# Recognizing the δ/ε subunit of a bacterial ATP synthase

A binder at this site must cover nonpolar patches on β-strands and an adjoining loop while accommodating the acidic and basic side chains around them. Burying the patches is favorable, but stripping water from an unpartnered charge is costly. The target is a bacterial protein containing the N-terminal domain of the ATP synthase F1 δ/ε subunit, and the binder is a nanobody. Nothing here is measured: all structures and outcomes are computed predictions.

Target: MAVTFHLEILTPNGSELDEQVVSIVAPGELGYLGVLANHAPLITTLSIGDLKVTFEGNREKHYRITGGILKVARNEAVLLTESIEESGE

Starting nanobody: EVQLLESGGGLVQPGGSLRLSCAASGRLSDVLRMAWFRQAPGKERELVSEIIQGRFENYADSVKGRFTISRDNSKNTLYLQMNSLKPEDTAVYYCNALEFRGGRFNRYWGQGTLVTVSS

In silico complex, binder last:
């Protein structure tokens, strides 16, 4: 079984995603960064760019975000962004 | 450790009003979200209203124009003003908070307060 962590994505309009995920690849200011379960604590700003979210069963979803803040701690992550939309596969 | 305690529930006639309060037992820091949820018998818990990052207020469609969420930072208290109550608003109302403090997320739920709207 894949090890998962809790990801929640918040915008001014509410909770856009609230699920257990295997990994994310997020657009950091210095390049894309990956987060897996049990990642060390992290607070970082994100640039405008693509967010890849991997679920159990190796299923992926891709989003475009307008930057924001990613906070990671103790097998949880909260991504704060002004807007998010699911991009094509 | 912070605890949330809801109050203000009770029995009210249709068309009436109630004000719910949710008091936190200690200071909250870097509050990402505070919210009211409700659960009617036999139904799943549903979001009623929320404040994102202390600024962005959202409401479920079923309560827009009737309910108002607010927060008093000086009293560390979240409120829900409920007007024009309907029998469909009958539920246990829960307070919820998401805090980031000391490099960790803290998620708090109250024990709930019962609201009954009936003739």

Numbering is sequential along each chain and follows no antibody scheme. Every mutation is in the nanobody, and each mutant is made from, and compared with, the best design so far, called the incumbent.

## 1. D30L + G103R + R104K

If D30L + G103R + R104K is made, the binder is predicted to bind much worse. No reliable pose emerges, so explanations rest on the incumbent. There, Asp30 in CDR1 forms a salt bridge with target Lys71, which leucine cannot replace. In CDR3, Lys104 retains a positive charge beside target Arg74, and Arg103 adds another where glycine only grazed target Ala73. Lost attraction and added repulsion may both contribute.

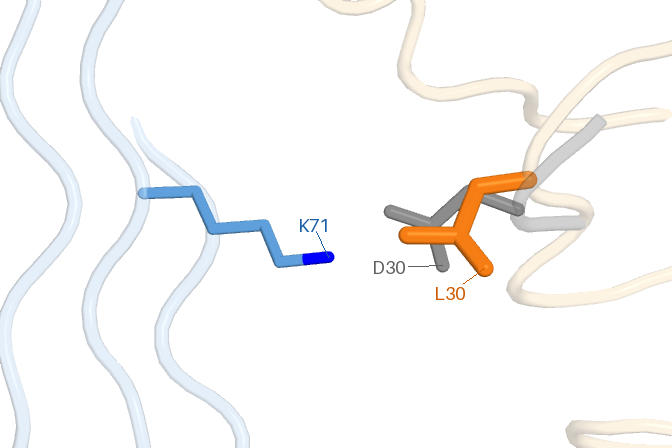
D30L overlaid on the incumbent's pose near target Lys71, with the old side chain gray, the new one orange and target residues blue. Each close-up shows one of several predicted models, with close polar atoms joined by dashes; the text follows the consensus of the predictions, so the two can differ.

## 2. N58S + F105Q

The N58S + F105Q mutant is expected to lose much of its affinity, and its placement is uncertain. In the incumbent, Asn58 in CDR2 hydrogen-bonds to the backbone of target Pro12 and rests against Asn13; serine may be too short for this. Phe105 in CDR3 covers target Lys71 to Ala73 and Glu76 to Val78, a strand surface probably ill suited to glutamine's polar amide.

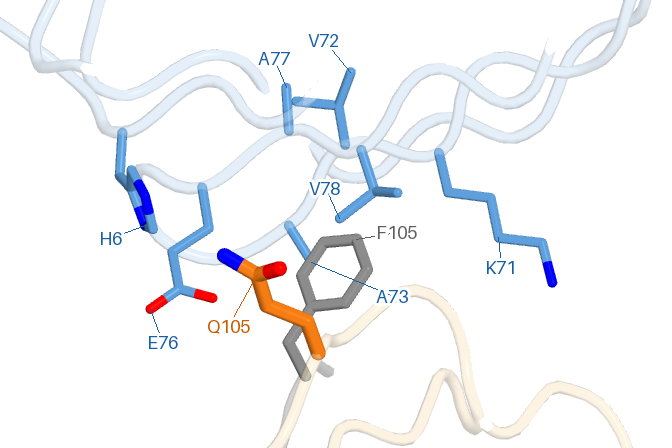
F105Q overlaid on the incumbent's pose, with target Lys71 to Ala73 and Glu76 to Val78.

## 3. I52H + R107N

I52H + R107N is predicted to weaken binding sharply, leaving no dependable pose. The binder's Ile52 lies against target Gly14, where histidine would set a polar ring by the exposed loop. Its Arg107 pairs with target Glu8 and Glu76, and asparagine lacks both the charge and the reach to do so.

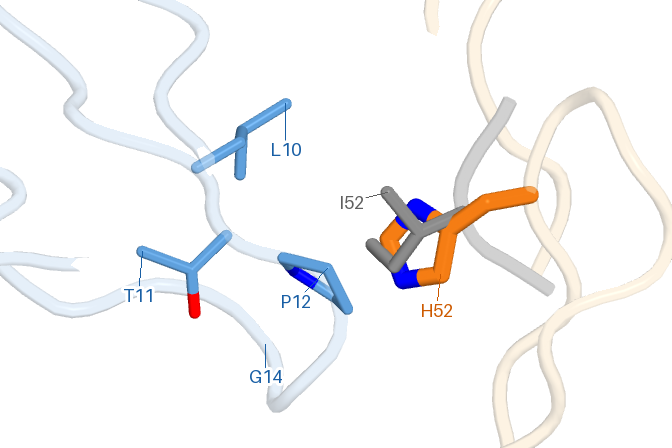
I52H overlaid on the incumbent's pose, with target Leu10, Thr11, Pro12 and Gly14.

## 4. Q53L + F56Y

With Q53L + F56Y, the modelled binder holds the target far less firmly and has no well-defined position. In the incumbent's CDR2, Gln53 meets target Leu80 and Phe56 meets target Pro12. Leucine and tyrosine seem reasonable partners for these nonpolar residues, so the contacts do not explain the loss.

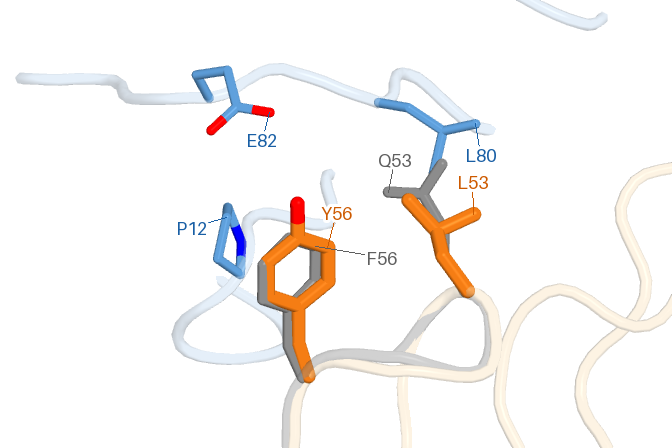
Q53L + F56Y overlaid on the incumbent's pose, with target Pro12, Leu80 and Glu82.

## 5. N58Y + F105E

N58Y + F105E is likely a major setback, and no credible complex is predicted. Tyrosine replaces the small amide that bonds to target Pro12 with a bulky ring. The binder's Glu105 would put a negative charge over target Val78 and near Glu76, plausibly incurring both desolvation and repulsion.

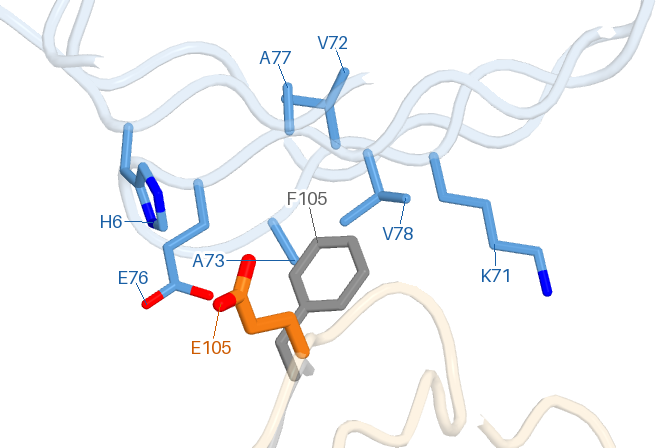
F105E overlaid on the incumbent's pose, with target residues including Ala73, Glu76 and Val78.

## 6. L32I + F105L

If L32I + F105L is made, binding is expected to be much worse, with the pose unresolved. The binder's Leu32, in CDR1, and Phe105 both touch target Val78. Their replacements remain hydrophobic, which suggests that shape matters here, although the two effects cannot be separated.

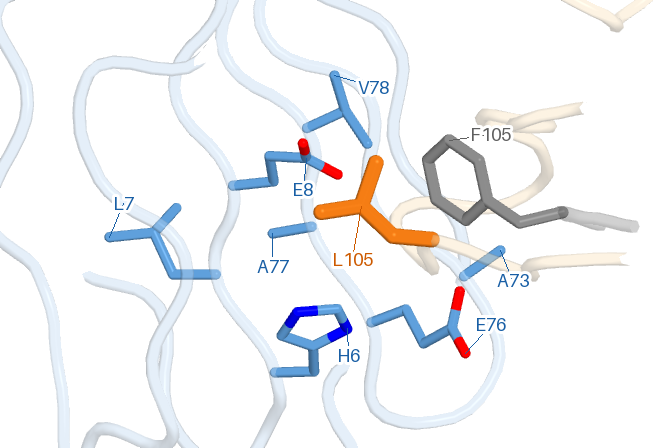
F105L overlaid on the incumbent's pose, with target residues including Glu8, Ala73 and Val78.

## 7. D30N + R107Q

The D30N + R107Q mutant suffers a large predicted loss of affinity and cannot be placed reliably. Neutral amides replace the binder's charged partners for target Lys71, Glu8 and Glu76. Amides can hydrogen-bond but cannot form salt bridges, and both mutants lacking Arg107 fare badly, hinting that its charge matters.

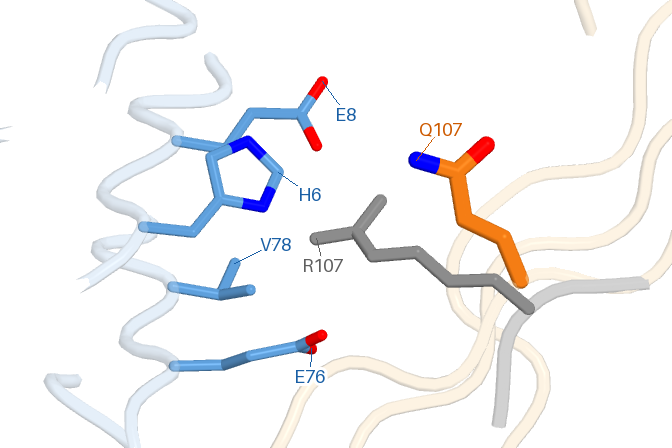
R107Q overlaid on the incumbent's pose, with target His6, Glu8, Glu76 and Val78.

## 8. F56Y + R104E + F105I

F56Y + R104E + F105I is predicted to strengthen binding, and this mutant becomes the incumbent. The binder's Arg104 sat beside target Arg74, like charge against like; Glu104 turns that encounter into a salt bridge. Ile105 covers the same strand surface as phenylalanine except for target Lys71, while Tyr56 stays on target Pro12. Charge reversal is the most persuasive explanation, though no mutant isolates it.

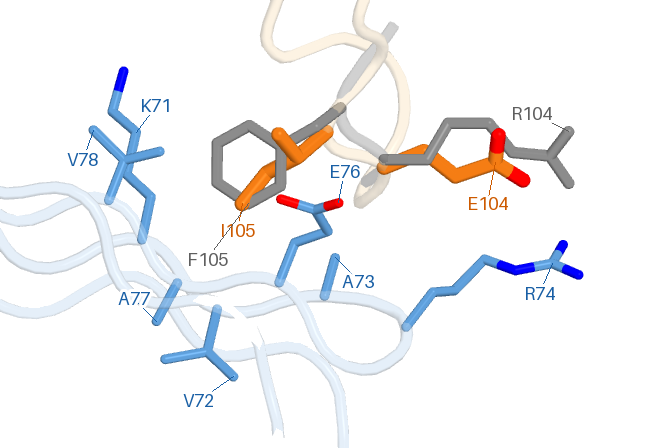
R104E + F105I with target Lys71 to Arg74 and Glu76 to Val78.

## 9. L32F + E50V

With L32F + E50V, the predicted grip is far weaker and the pose indeterminate. The binder's Leu32 fits against target Lys71 and Val78, where a rigid ring may cause crowding. Glu50 in CDR2 only brushes target Asn13 to Ser15, so its contacts say little about the cost of valine.

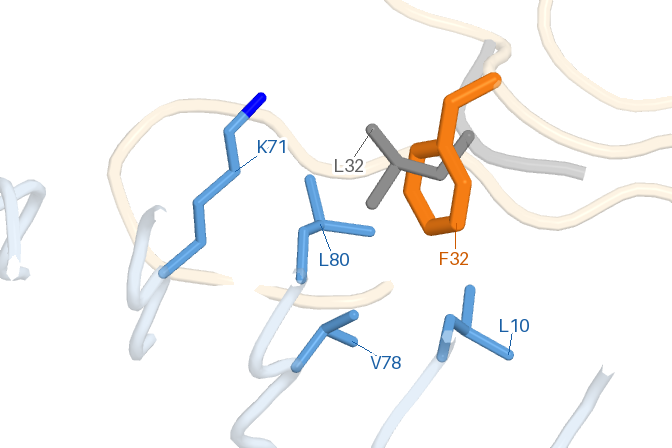
L32F overlaid on the incumbent's pose, with target Leu10, Lys71, Val78 and Leu80.

## 10. E57I + G103D

E57I + G103D is likely an improvement, and both mutations are carried forward. The binder's Asp103 settles against target Pro41, which glycine scarcely reached. Position 57 in CDR2 makes no lasting target contact as either glutamate or isoleucine. The added packing may help, as may extra negative charge in a loop facing target Lys71 and Arg74.

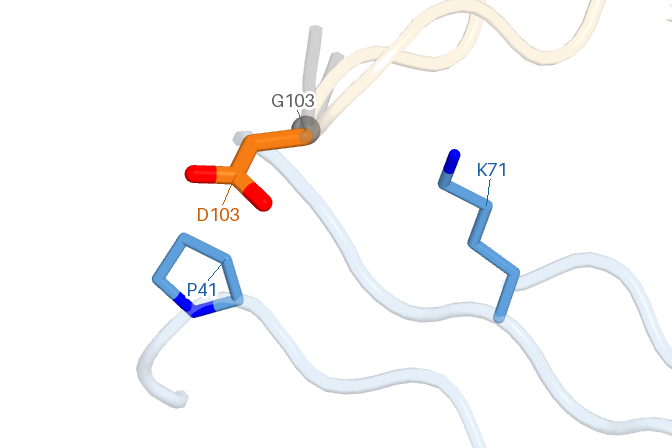
G103D with target Pro41 and Lys71.

## 11. Y56R + G102E

If Y56R + G102E is made, the binder is predicted to bind much worse, without a trustworthy pose. Arginine removes the ring lying on target Pro12. Gly102 in CDR3 hydrogen-bonds through its backbone to target Lys71; glutamate offers that lysine a complementary charge, but may disturb a loop conformation that glycine permits.

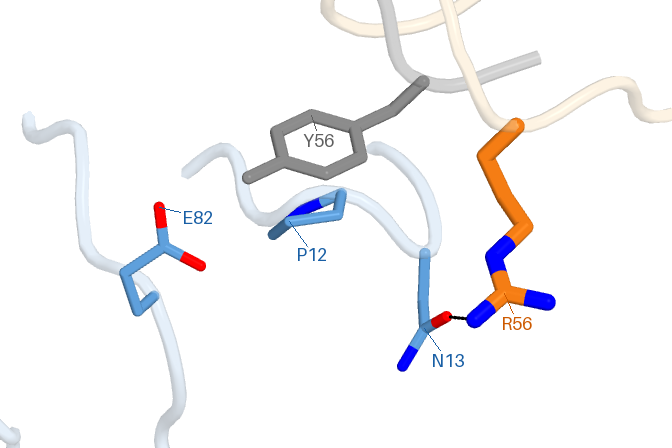
Y56R with target Pro12, Asn13 and Glu82.

## 12. N58D + R101T

The N58D + R101T mutant is expected to lose affinity heavily, and its position is in doubt. The binder's Arg101 makes only glancing contact with target Lys71. Aspartate matches Asn58 in size but cannot donate a hydrogen bond to the carbonyl of target Pro12. All three replacements of Asn58 accompany large losses, consistent with a need for a precisely placed donor, though none is tested alone.

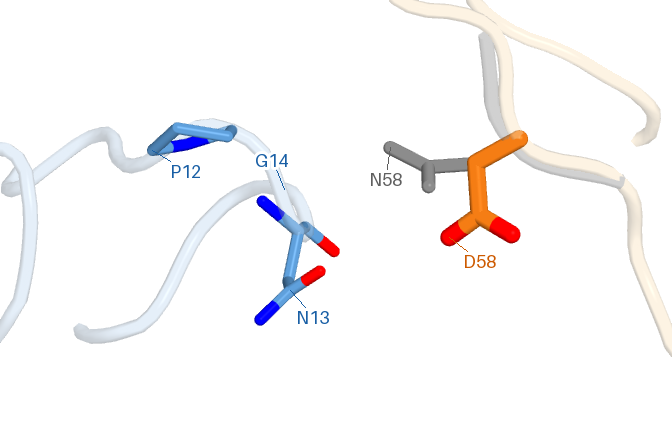
N58D overlaid on the incumbent's pose, with target Pro12, Asn13 and Gly14.

## 13. E50V + Y56R + I105F

E50V + Y56R + I105F is predicted to weaken binding greatly. The binder's Arg56 still touches target Pro12 and gains a salt bridge to Glu82, while Val50, like the glutamate before it, merely skims that loop. The restored Phe105 loses isoleucine's contacts with target Val72 and Ala77. Poorer strand coverage may contribute; the new ion pair, in any case, does not rescue the combination.

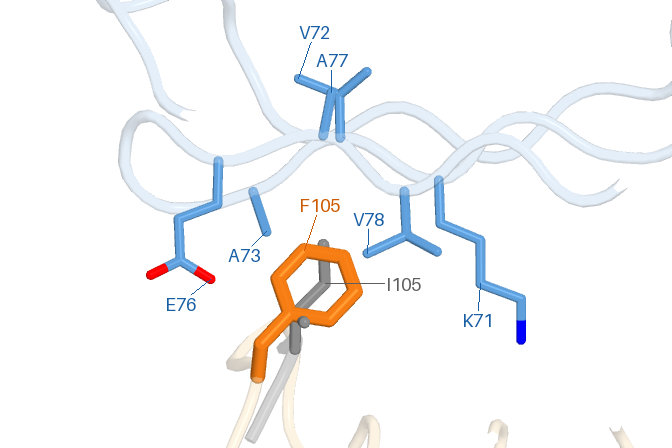
I105F with target Lys71 to Ala73 and Glu76 to Val78.

## 14. I52L + F100Y

With I52L + F100Y, the modelled binder holds the target less firmly. Its Leu52 stays against target Gly14. Tyr100 in CDR3 keeps phenylalanine's contact with target Lys71 but loses Val78, perhaps because the hydroxyl displaces the ring. The binder's Arg107 gains a hydrogen bond to target His6, evidently without offsetting the loss.

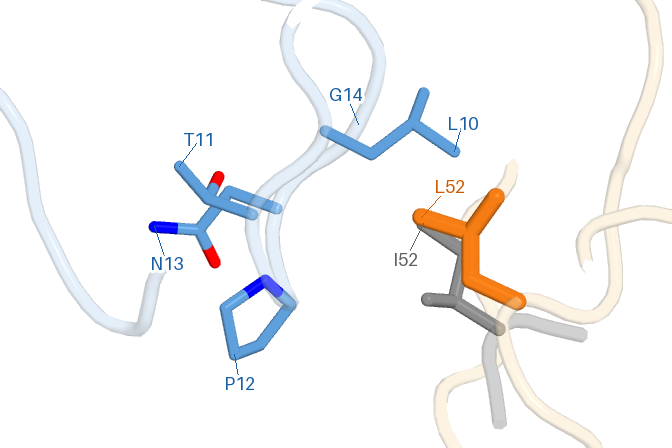
I52L with the target stretch from Leu10 to Gly14.

## 15. R33K + Q53L

R33K + Q53L is likely an improvement, and the mutant becomes the incumbent. Lys33 in CDR1 preserves arginine's salt bridge with target Glu8. Leu53 has no persistent contact where glutamine grazed target Leu80, and the binder's Asp103 leaves target Pro41. These contacts do not account for the gain. Q53L also appears in the poorly scoring mutant 4, so its effect may depend on its companions.

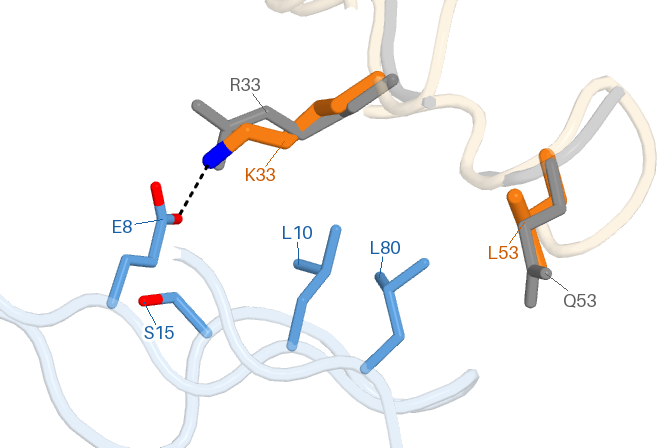
R33K + Q53L with target Glu8, Leu10, Ser15 and Leu80.

## 16. E50Q + I52V

If E50Q + I52V is made, binding is predicted to be much worse, and no secure pose is found. In the incumbent, Ile52 reaches target Leu10 and Gly14, which the shorter valine may fail to span. Glutamine neutralizes the binder's Glu50 at the fringe of target Asn13 to Ser15. Every mutant replacing Glu50 fares badly, so it may matter more than its faint contacts suggest.

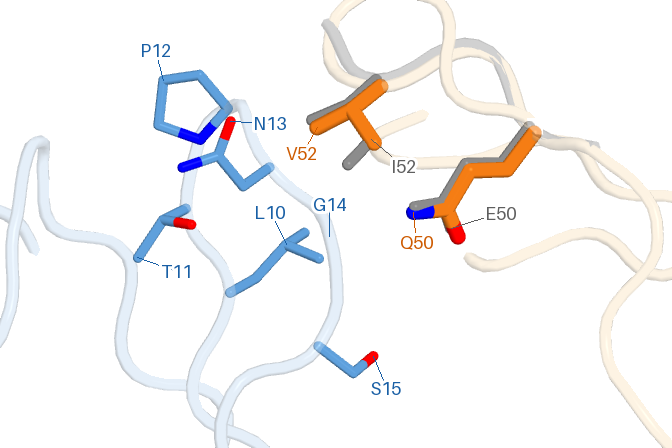
E50Q + I52V with the target stretch from Leu10 to Ser15.

## The final design

Mutant 15 is the best overall, carrying R33K + Q53L + F56Y + E57I + G103D + R104E + F105I. Its interface is confidently modelled, and it is predicted to bind far better than the starting nanobody.

Final nanobody: EVQLLESGGGLVQPGGSLRLSCAASGRLSDVLKMAWFRQAPGKERELVSEIILGRYINYADSVKGRFTISRDNSKNTLYLQMNSLKPEDTAVYYCNALEFRGDEINRYWGQGTLVTVSS

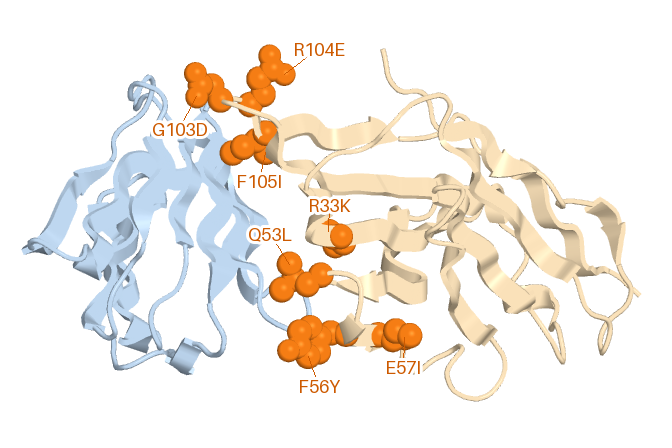
The final complex, with the target pale blue, the binder pale orange and side chains that differ from the start as orange spheres.

## What this target wants

The predictions favor a nonpolar center fitted by shape. The binder's Ile105 covers the strands around target Ala73 and Val78, Phe100 meets target Lys71 and Val78, and Leu32 and Ile52 converge on target Leu10. The target's Pro12 loop is best served by an aromatic ring at binder position 56 and an asparagine donor at 58.

Around this center, they favor complementary charges: Lys33 and Arg107 facing target Glu8, with Arg107 also reaching Glu76, and Glu104 facing target Arg74. Backbone hydrogen bonds from the binder's Gly102 and Glu104 engage target Lys71.

The predictions disfavor polar side chains at binder position 105, neutral ones at 107, positive charge near target Arg74, and replacement of Glu50, Asn58 or Gly102. Even conservative changes at 32, 52 and 100 accompany losses. Because every mutant combines mutations, each of these preferences remains an inference.